Tuning an antibody against a bacterial transposon-transfer assisting protein

The starting design is an antibody Fv, a paired heavy-chain and light-chain variable domain, that sits across the N-terminal stretch and a neighbouring helix of a bacterial transposon-transfer assisting protein. All structures and outcomes here are computed, and none is measured.

Target sequence: MGQFNFEETNLICCYRKKTRADTVAAITAALPHMETEIQELAERTAEKLKKLTEDEFAGLVFLPAEDME

Starting design: VH: QVQLVQSGAEVKKPGASVKVSCKGSGYTFTGLAIHWVRQAPGQRLEWIGEIDPGDGYTRYNQKFKGRVTLTVDISASTAYMELSSLRSEDTAVYYCARENFNIFAFDIWGQGTLVTVSS VL: DVVMTQSPLSLPVTPGEPASISCRSSQSPVYGKIRSLVNWYLQKPGQSPQLLIYGASNRFSGVPDRFSGSGSGTDFTLKISRVEAEDVGVYYCMQMLILSDTFGQGTKVEIK

Backbone model:
């Protein structure tokens, strides 16, 4: 629940797919098009996501991030 | 009790460097990010950067990139901010603050460290 | 590049009166799906800042219910329903952003 900081949470919300695997793939595919500062964040975020199971990923709730649409 | 305790005041000459420490206690130091914020006399709070003690990830305000380095010593539960090539404009109180990842806000602040840069 | 603009910058009040502080962000809707949050901090004389409101409207633990926050998009407001002597200090809004975090200029609340 509190594993991701604010900027990582934003990135996940931008690329979120139904599965963790597909979300990681979406972030990875977008890397070449990101600014340098965002690339480091995206790589770090993808690595943290890889440590989750699909059930853990499906259970991610971003409070108060529900207001972050 | 959760707290952040900072090193004492510093007086420096222009061109020197300063390294401020911030020791965390009462929580899992590697679990939450440490931010650095400064306040020049009579001025607003100014964000400097962020470090995640878990893996050393850093994010810097562009204004300070190239002059500021954030590091951690996990075994001492201590974060450090080093600012180089000091100028008189860098005279300020420097704060460390913890980001609570459940609310995305700085919920615990250090007591502040006055850094004075004068000839 | 984001600027947070607070109004007013100085707010003298009589104890028991309401106070209202506004904060406006120069950045409108989050680019892409990236979002920003606005938090409110109080810096009492001689002290470190302390968190009052997070996520625009949520009171932090231990903060009296006379403090409330509202707003969305680029416009945010902090209200104190009845100012007490202990509420004096400088109030800052702060926006969390993906590349950088930005504070407003501060609003000095003082007893007149």
């Amino acid at each position: 629940m509190g594993q991701f900081n604010f900027e990582e949470t934003n990135l996940i919300c931008c690329y979120r797919k139904k599965t963790r695997a597909d979300t990681v793939a979406a972030i990875t595919a977008a890397l070449p098009h990101m600014e340098t500062e965002i690339q480091e964040l995206a790589e770090r975020t993808a690595e943290k996501l890889k440590k989750l199971t699909e059930d853990e990923f499906a259970g991610l709730v971003f409070l108060p991030a529900e207001d972050m649409e | 009790q959760v707290q952040l305790v900072q090193s004492g005041a510093e007086v420096k000459k222009p061109g020197a460097s300063v390294k401020v420490s911030c020791k965390g206690s009462g929580y899992t130091f590697t679990g939450l990010a440490i931010h650095w914020v400064r306040q020049a006399p009579g001025q607003r709070l100014e964000w400097i950067g962020e470090i995640d003690p878990g893996d050393g990830y850093t994010r810097y305000n562009q204004k300070f990139k190239g002059r500021v380095t954030l590091t951690v010593d996990i075994s001492a539960s201590t974060a450090y901010m080093e600012l180089s090539s000091l100028r008189s404009e860098d005279t300020a109180v420097y704060y460390c603050a913890r980001e609570n990842f459940n609310i995305f806000a700085f919920d615990i602040w250090g007591q502040g460290t006055l850094v004075t840069v004068s000839s | 590049d984001v600027v947070m603009t607070q109004s007013p910058l100085s707010l003298p009040v009589t104890p028991g009166e309401p106070a209202s502080i506004s904060c406006r962000s120069s950045q409108s809707p989050v680019y892409g799906k990236i979002r920003s949050l606005v938090n409110w901090y109080l810096q009492k004389p001689g002290q470190s800042p302390q968190l009052l409101i997070y996520g625009a409207s949520n009171r932090f633990s231990g903060v009296p219910d006379r403090f409330s926050g509202s707003g969305s998009g680029t416009d945010f407001t902090l209200k104190i329903s009845r100012v007490e002597a202990e509420d004096v200090g400088v109030y800052y809004c702060m926006q969390m952003l993906i590349l950088s975090d930005t504070f407003g200029q501060g609003t000095k609340v003082e007893i007149k």

Residues are numbered sequentially along each chain, not by an antibody scheme. Heavy-chain Phe101 and Phe104 lie along the target's N-terminal stretch, while light-chain Leu37 and Met96 meet target Phe6. Heavy-chain Asp52 and Asp55 form salt bridges with target Arg44, and heavy-chain Arg59 pairs with target Glu7. Light-chain Ile98 and Leu99 reach target Leu41 and Ile38, respectively. Each round is compared with the working design, the best variant so far.

Round 1 makes the light-chain mutation R35Q, and predicted binding is essentially unchanged. Arg35, in CDR-L1, only grazes target Phe6 and Met68, and the glutamine just brushes target Glu66. Neither side chain seems to contribute much in this pose, and the arginine stays.

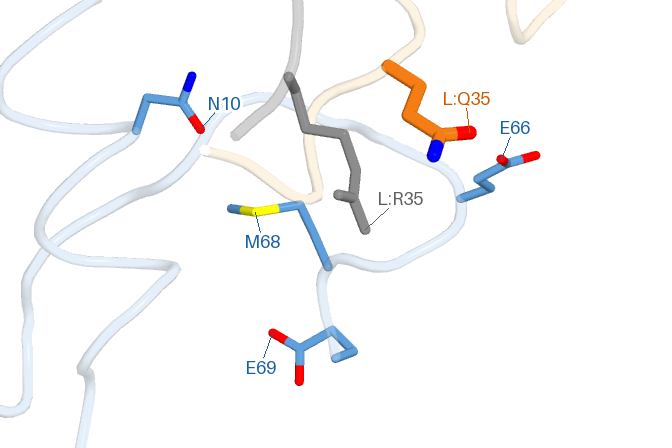
Light-chain R35Q, with the old side chain in gray, the new one in orange, and target Asn10, Glu66, Met68 and Glu69 in blue. The close-ups each come from a single predicted structure, whose polar contacts are dashed; a bond that most other predictions lack is treated as absent in the text.

Round 2 combines heavy-chain D52W with light-chain Y54S, and the pair underperforms in silico. Asp52, in CDR-H2, rests against target Arg44 and pairs with its charge, whereas framework Tyr54 has no lasting target contact. The variant cannot be placed reliably. Trading a salt bridge for a bulky neutral ring is a plausible cause, though the light-chain change may also matter. Neither is kept.

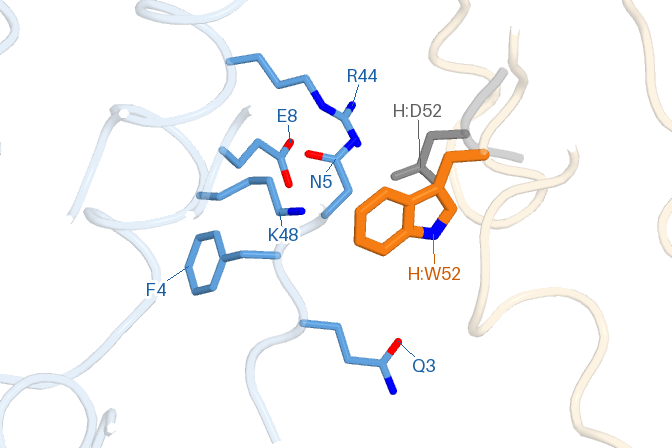
Heavy-chain D52W, with target residues including Asn5, Glu8, Arg44 and Lys48.

In round 3, light-chain D101F is predicted to boost binding. The aspartate in CDR-L3 makes no consistent contact, but the phenylalanine packs against target Phe6 and Glu7. The gain probably comes from added nonpolar contact, perhaps helped by removing a negative charge near Glu7. Although heavy-chain Tyr57 loses touch with target Glu40, the mutation enters the working design.

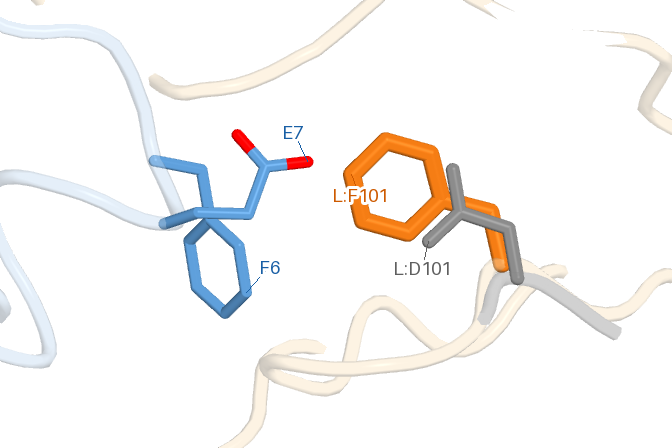
Light-chain D101F beside target Phe6 and Glu7.

Round 4 tries light-chain F101Y, which is predicted to diminish binding sharply. Tyrosine keeps the contact with target Glu7 but loses the one with Phe6. Since the only addition is a hydroxyl, this spot may be too tight or too nonpolar for it. Phenylalanine remains.

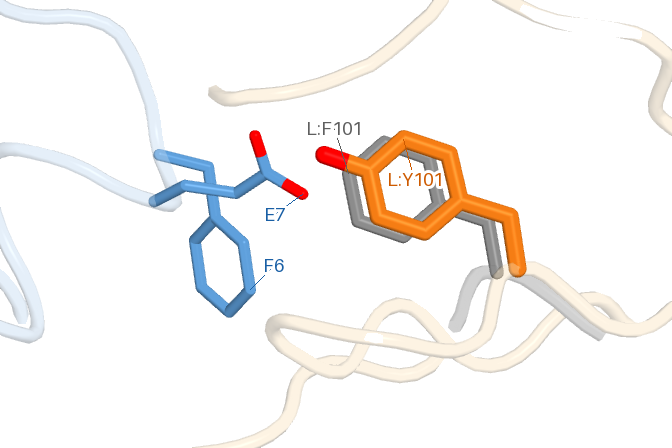
Light-chain F101Y beside target Phe6 and Glu7.

Round 5 pairs heavy-chain F104L with light-chain M96I and underperforms by a wide margin in silico. Phe104, in CDR-H3, lies against target Asn5, Phe6, Thr9 and Leu63, and Met96, in CDR-L3, also meets Phe6. The variant has no dependable pose, so its contacts are unknown. Both replacements are hydrophobic, which suggests that shape matters around Phe6, but their effects cannot be separated. Both are dropped.

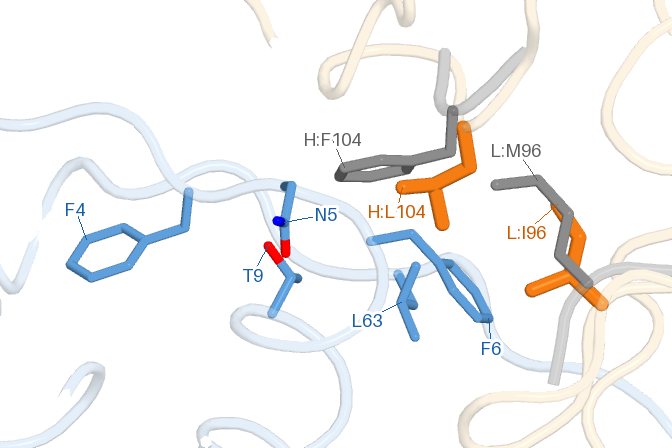
Heavy-chain F104L and light-chain M96I, laid onto the earlier design's pose, with target Phe4, Asn5, Phe6, Thr9 and Leu63.

Round 6 brings heavy-chain F101Q, and predicted binding diminishes. This CDR-H3 ring spans target Gln3, Phe4 and Asn5, while glutamine reaches only Asn5. Elsewhere, light-chain Gln27 and Ser36 pick up target Met68, and Ser36 forms a backbone hydrogen bond with target Glu66. These additions apparently cannot replace the ring's broad coverage, so phenylalanine is retained.

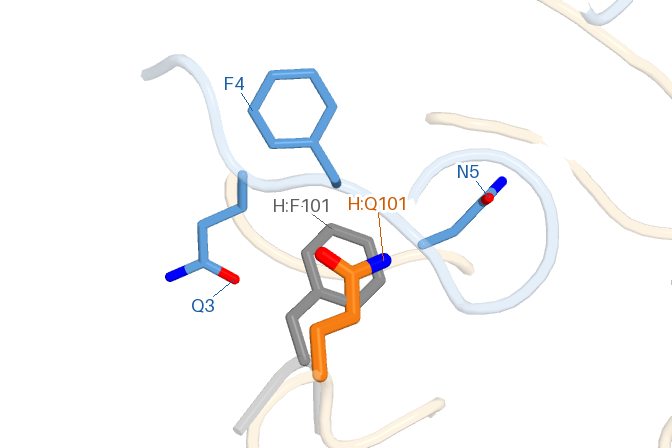
Heavy-chain F101Q alongside target Gln3, Phe4 and Asn5.

In round 7, heavy-chain D52E and light-chain S36R together underperform in silico. Glu52 keeps the salt bridge to target Arg44 and adds a hydrogen bond to Asn5, but it also comes close to the target's negatively charged Glu8. Light-chain position 36 only skims target Phe6 and Glu66 with either residue. Repulsion from the longer acid may outweigh the gains, including new CDR-L3 contacts with target Glu7 and Asn10, although the arginine could share the blame. The pair is set aside.

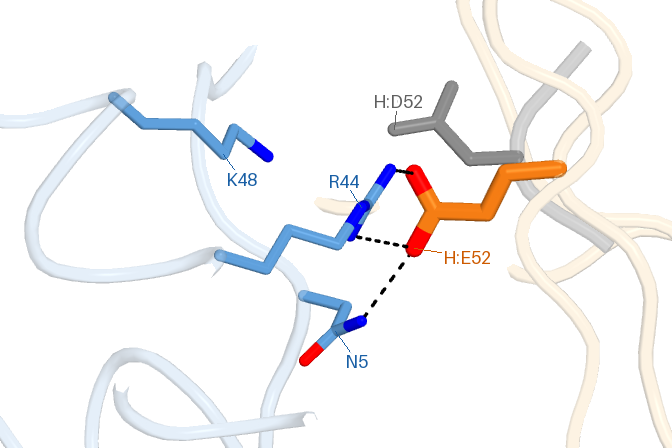
Heavy-chain D52E with target Asn5, Arg44 and Lys48.

Round 8 introduces heavy-chain A33D, which outperforms the working design in silico. The CDR-H1 alanine has no stable contact, whereas aspartate hydrogen-bonds to target Asn5. Heavy-chain Phe101 also gains contact with target Gly2. A short carboxylate is a natural acceptor for an asparagine's amide and may help steady the target's N-terminal loop. The mutation is carried forward.

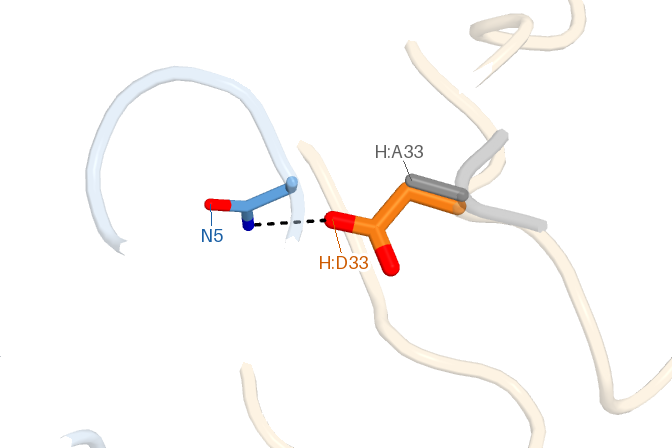
Heavy-chain A33D next to target Asn5.

Round 9 tests light-chain L99I, with no appreciable change in predicted binding. The CDR-L3 leucine rests on target Ile38, and isoleucine touches it only lightly. This contact seems to tolerate some loosening, and leucine stays.

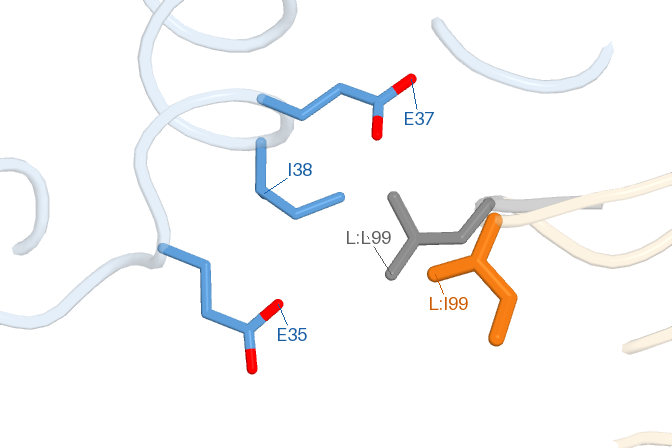
Light-chain L99I near target Glu35, Glu37 and Ile38.

Round 10 combines heavy-chain D52N and light-chain N58D, which are predicted to diminish binding greatly. Asp52 forms a salt bridge with target Arg44, while Asn58, in CDR-L2, has no regular partner on the target. No trustworthy pose emerges for the variant. Asparagine keeps aspartate's size but lacks its charge, so the missing ion pair is a likely cause, though it is not tested alone. Both mutations are discarded.

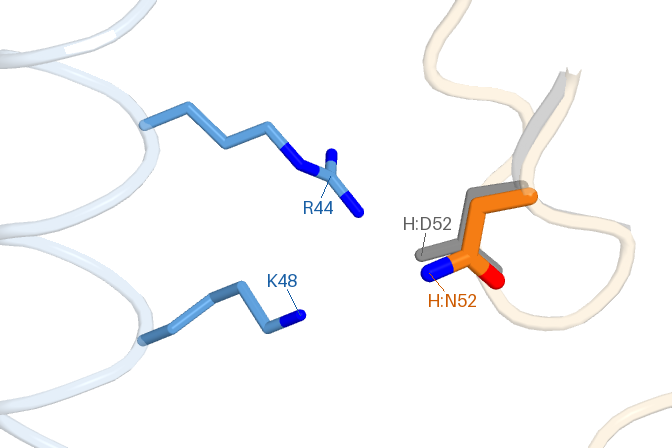
Heavy-chain D52N, laid onto the earlier design's pose, with target Arg44 and Lys48.

In round 11, heavy-chain F101R underperforms in silico. Phenylalanine covers target Gly2 through Asn5, and arginine preserves much of that while hydrogen-bonding to the backbone of Gln3. However, it puts a positive charge near target Lys48, and light-chain Phe101 loses target Phe6, even as other packing appears at target Glu7 and Ala65. Repulsion may contribute, but since neutral glutamine also falls short, the simpler inference is that this position prefers an aromatic ring. The working design keeps it.

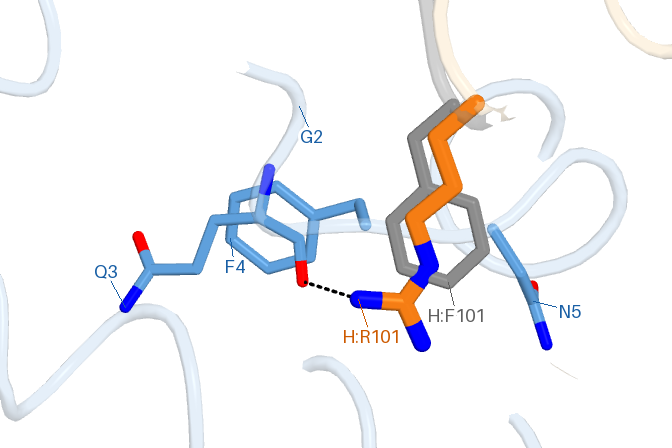
Heavy-chain F101R along target Gly2, Gln3, Phe4 and Asn5.

Round 12 makes the heavy-chain mutations Y57Q and N102S, and together they are predicted to diminish binding. Tyr57, in CDR-H2, lies against target Arg44, and glutamine keeps that contact and adds a hydrogen bond. In CDR-H3, Asn102's faint contact with target Gly2 disappears with serine. Light-chain Phe101 again loses target Phe6, while contacts form with target Glu7, Asn10 and Leu41. An extra hydrogen bond evidently does not guarantee a better prediction, and neither mutation is adopted.

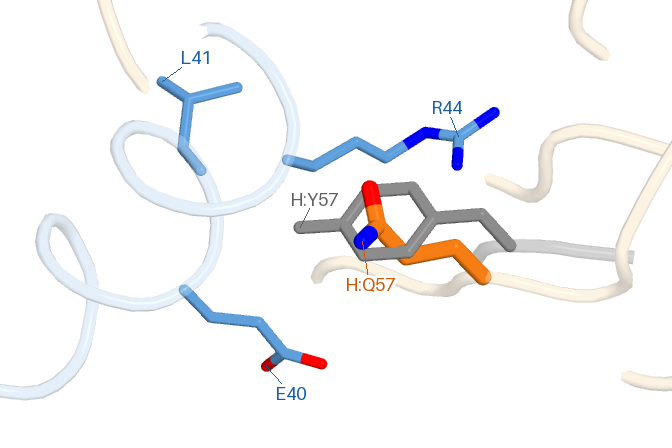
Heavy-chain Y57Q with target Glu40, Leu41 and Arg44.

Round 13 tries heavy-chain Y57I alone, and it underperforms in silico. Isoleucine still meets target Arg44, but CDR-L3 shifts as in round 12, gaining contacts with target Glu7 and Asn10 while its Phe101 loses Phe6. A flat ring may suit arginine's planar charged group better than either replacement does. Tyrosine stays.

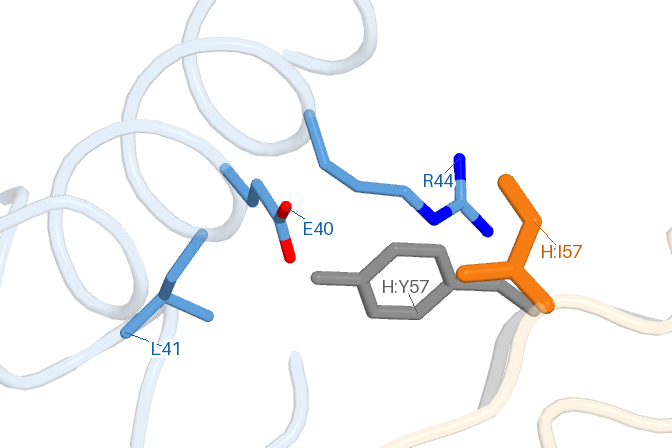
Heavy-chain Y57I with target Glu40, Leu41 and Arg44.

Round 14 pairs heavy-chain F104Y with light-chain I34F, a combination predicted to boost binding. Tyr104 retains the packing against target Asn5, Phe6, Thr9 and Leu63 and adds a hydrogen bond to Thr9. In CDR-L1, Ile34 has a backbone hydrogen bond to target Glu69, whereas Phe34 settles against target Asn10, Leu11, Cys14 and Ile38, a largely nonpolar patch across two helices. Either change could explain the gain, and both join the working design.

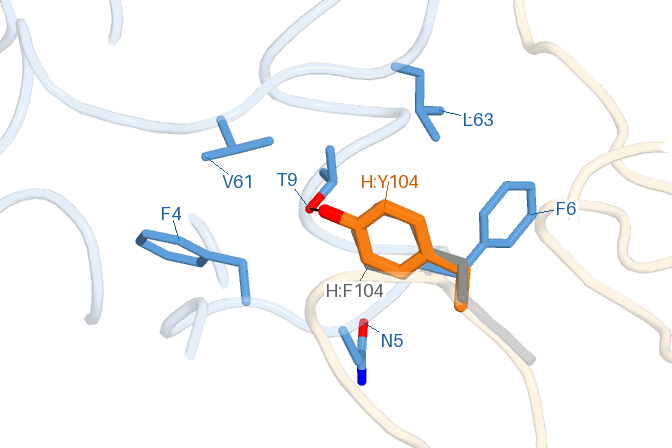
Heavy-chain F104Y among target residues including Asn5, Phe6, Thr9 and Leu63.

In round 15, light-chain K33Y leaves predicted binding about level. Lysine and tyrosine alike make only glancing contact with target Cys14, so this CDR-L1 position appears to offer a ring little to lie against. Lysine is kept.

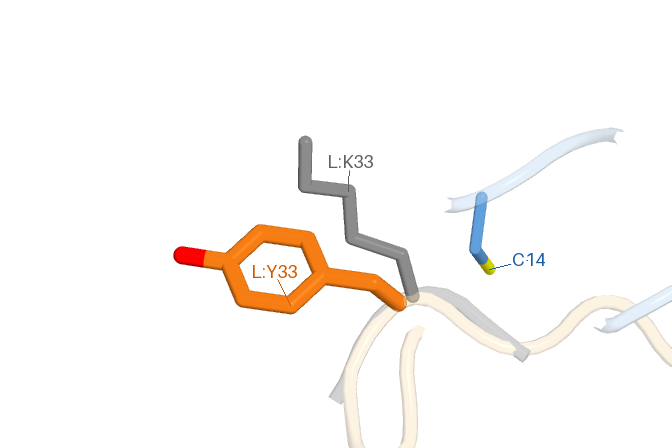
Light-chain K33Y near target Cys14.

Round 16 combines heavy-chain Y104F with light-chain L37Y and performs much like the working design in silico. Phe104 keeps its packing but gives up the hydrogen bond to target Thr9. Tyr37, in CDR-L1, meets target Phe6 as leucine does, and heavy-chain Gln62 gains a hydrogen bond to target Glu37. The Thr9 bond may be dispensable, or the other changes may offset its loss. The working design is unchanged.

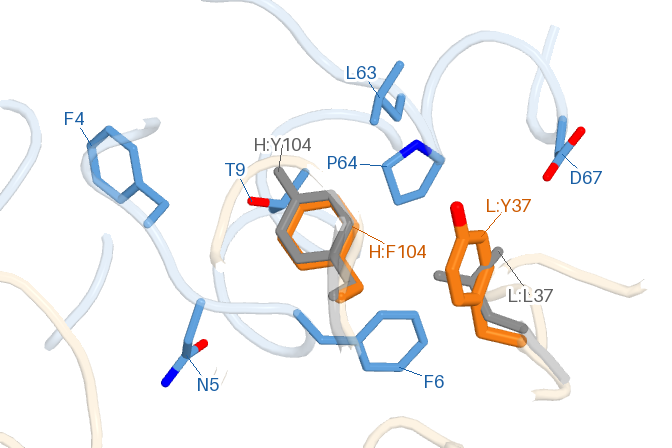
Heavy-chain Y104F and light-chain L37Y, with target residues including Phe6, Thr9, Leu63 and Asp67.

The best design overall is the one from round 14, carrying heavy-chain A33D and F104Y with light-chain I34F and D101F. It far outperforms the start in silico, and its interface is modelled with moderate confidence.

Final design: VH: QVQLVQSGAEVKKPGASVKVSCKGSGYTFTGLDIHWVRQAPGQRLEWIGEIDPGDGYTRYNQKFKGRVTLTVDISASTAYMELSSLRSEDTAVYYCARENFNIYAFDIWGQGTLVTVSS VL: DVVMTQSPLSLPVTPGEPASISCRSSQSPVYGKFRSLVNWYLQKPGQSPQLLIYGASNRFSGVPDRFSGSGSGTDFTLKISRVEAEDVGVYYCMQMLILSFTFGQGTKVEIK

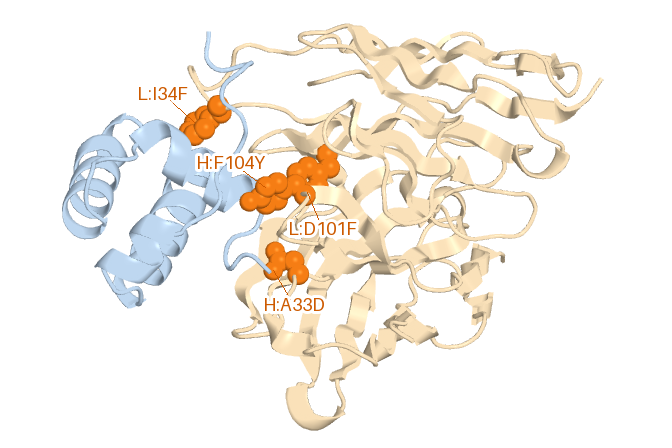
The whole final complex, with the target in pale blue, the binder in pale orange, and side chains that differ from the start as orange spheres.

Against this target, the predictions favor aromatic rings along the N-terminal stretch: phenylalanine at heavy-chain 101, and tyrosine or phenylalanine at heavy-chain 104, with light-chain Leu37 and Met96 helping to surround target Phe6. They also favor phenylalanine at light-chain 101, which in the final model rests on target Glu7. Light-chain Phe34 and Ile98 cover the helical patch around target Leu11 and Ile38, although Phe34 is never tested alone.

Among polar contacts, the predictions favor short acids, with heavy-chain Asp33 facing target Asn5 and heavy-chain Asp52 joining Asp55 and the Tyr57 ring around target Arg44. They argue against a hydroxyl on light-chain Phe101 and against removing the ring at heavy-chain 57 or 101. On the weaker evidence of paired mutations, they also discourage changing the length or charge of heavy-chain Asp52, or swapping in branched aliphatic side chains at heavy-chain 104 and light-chain 96.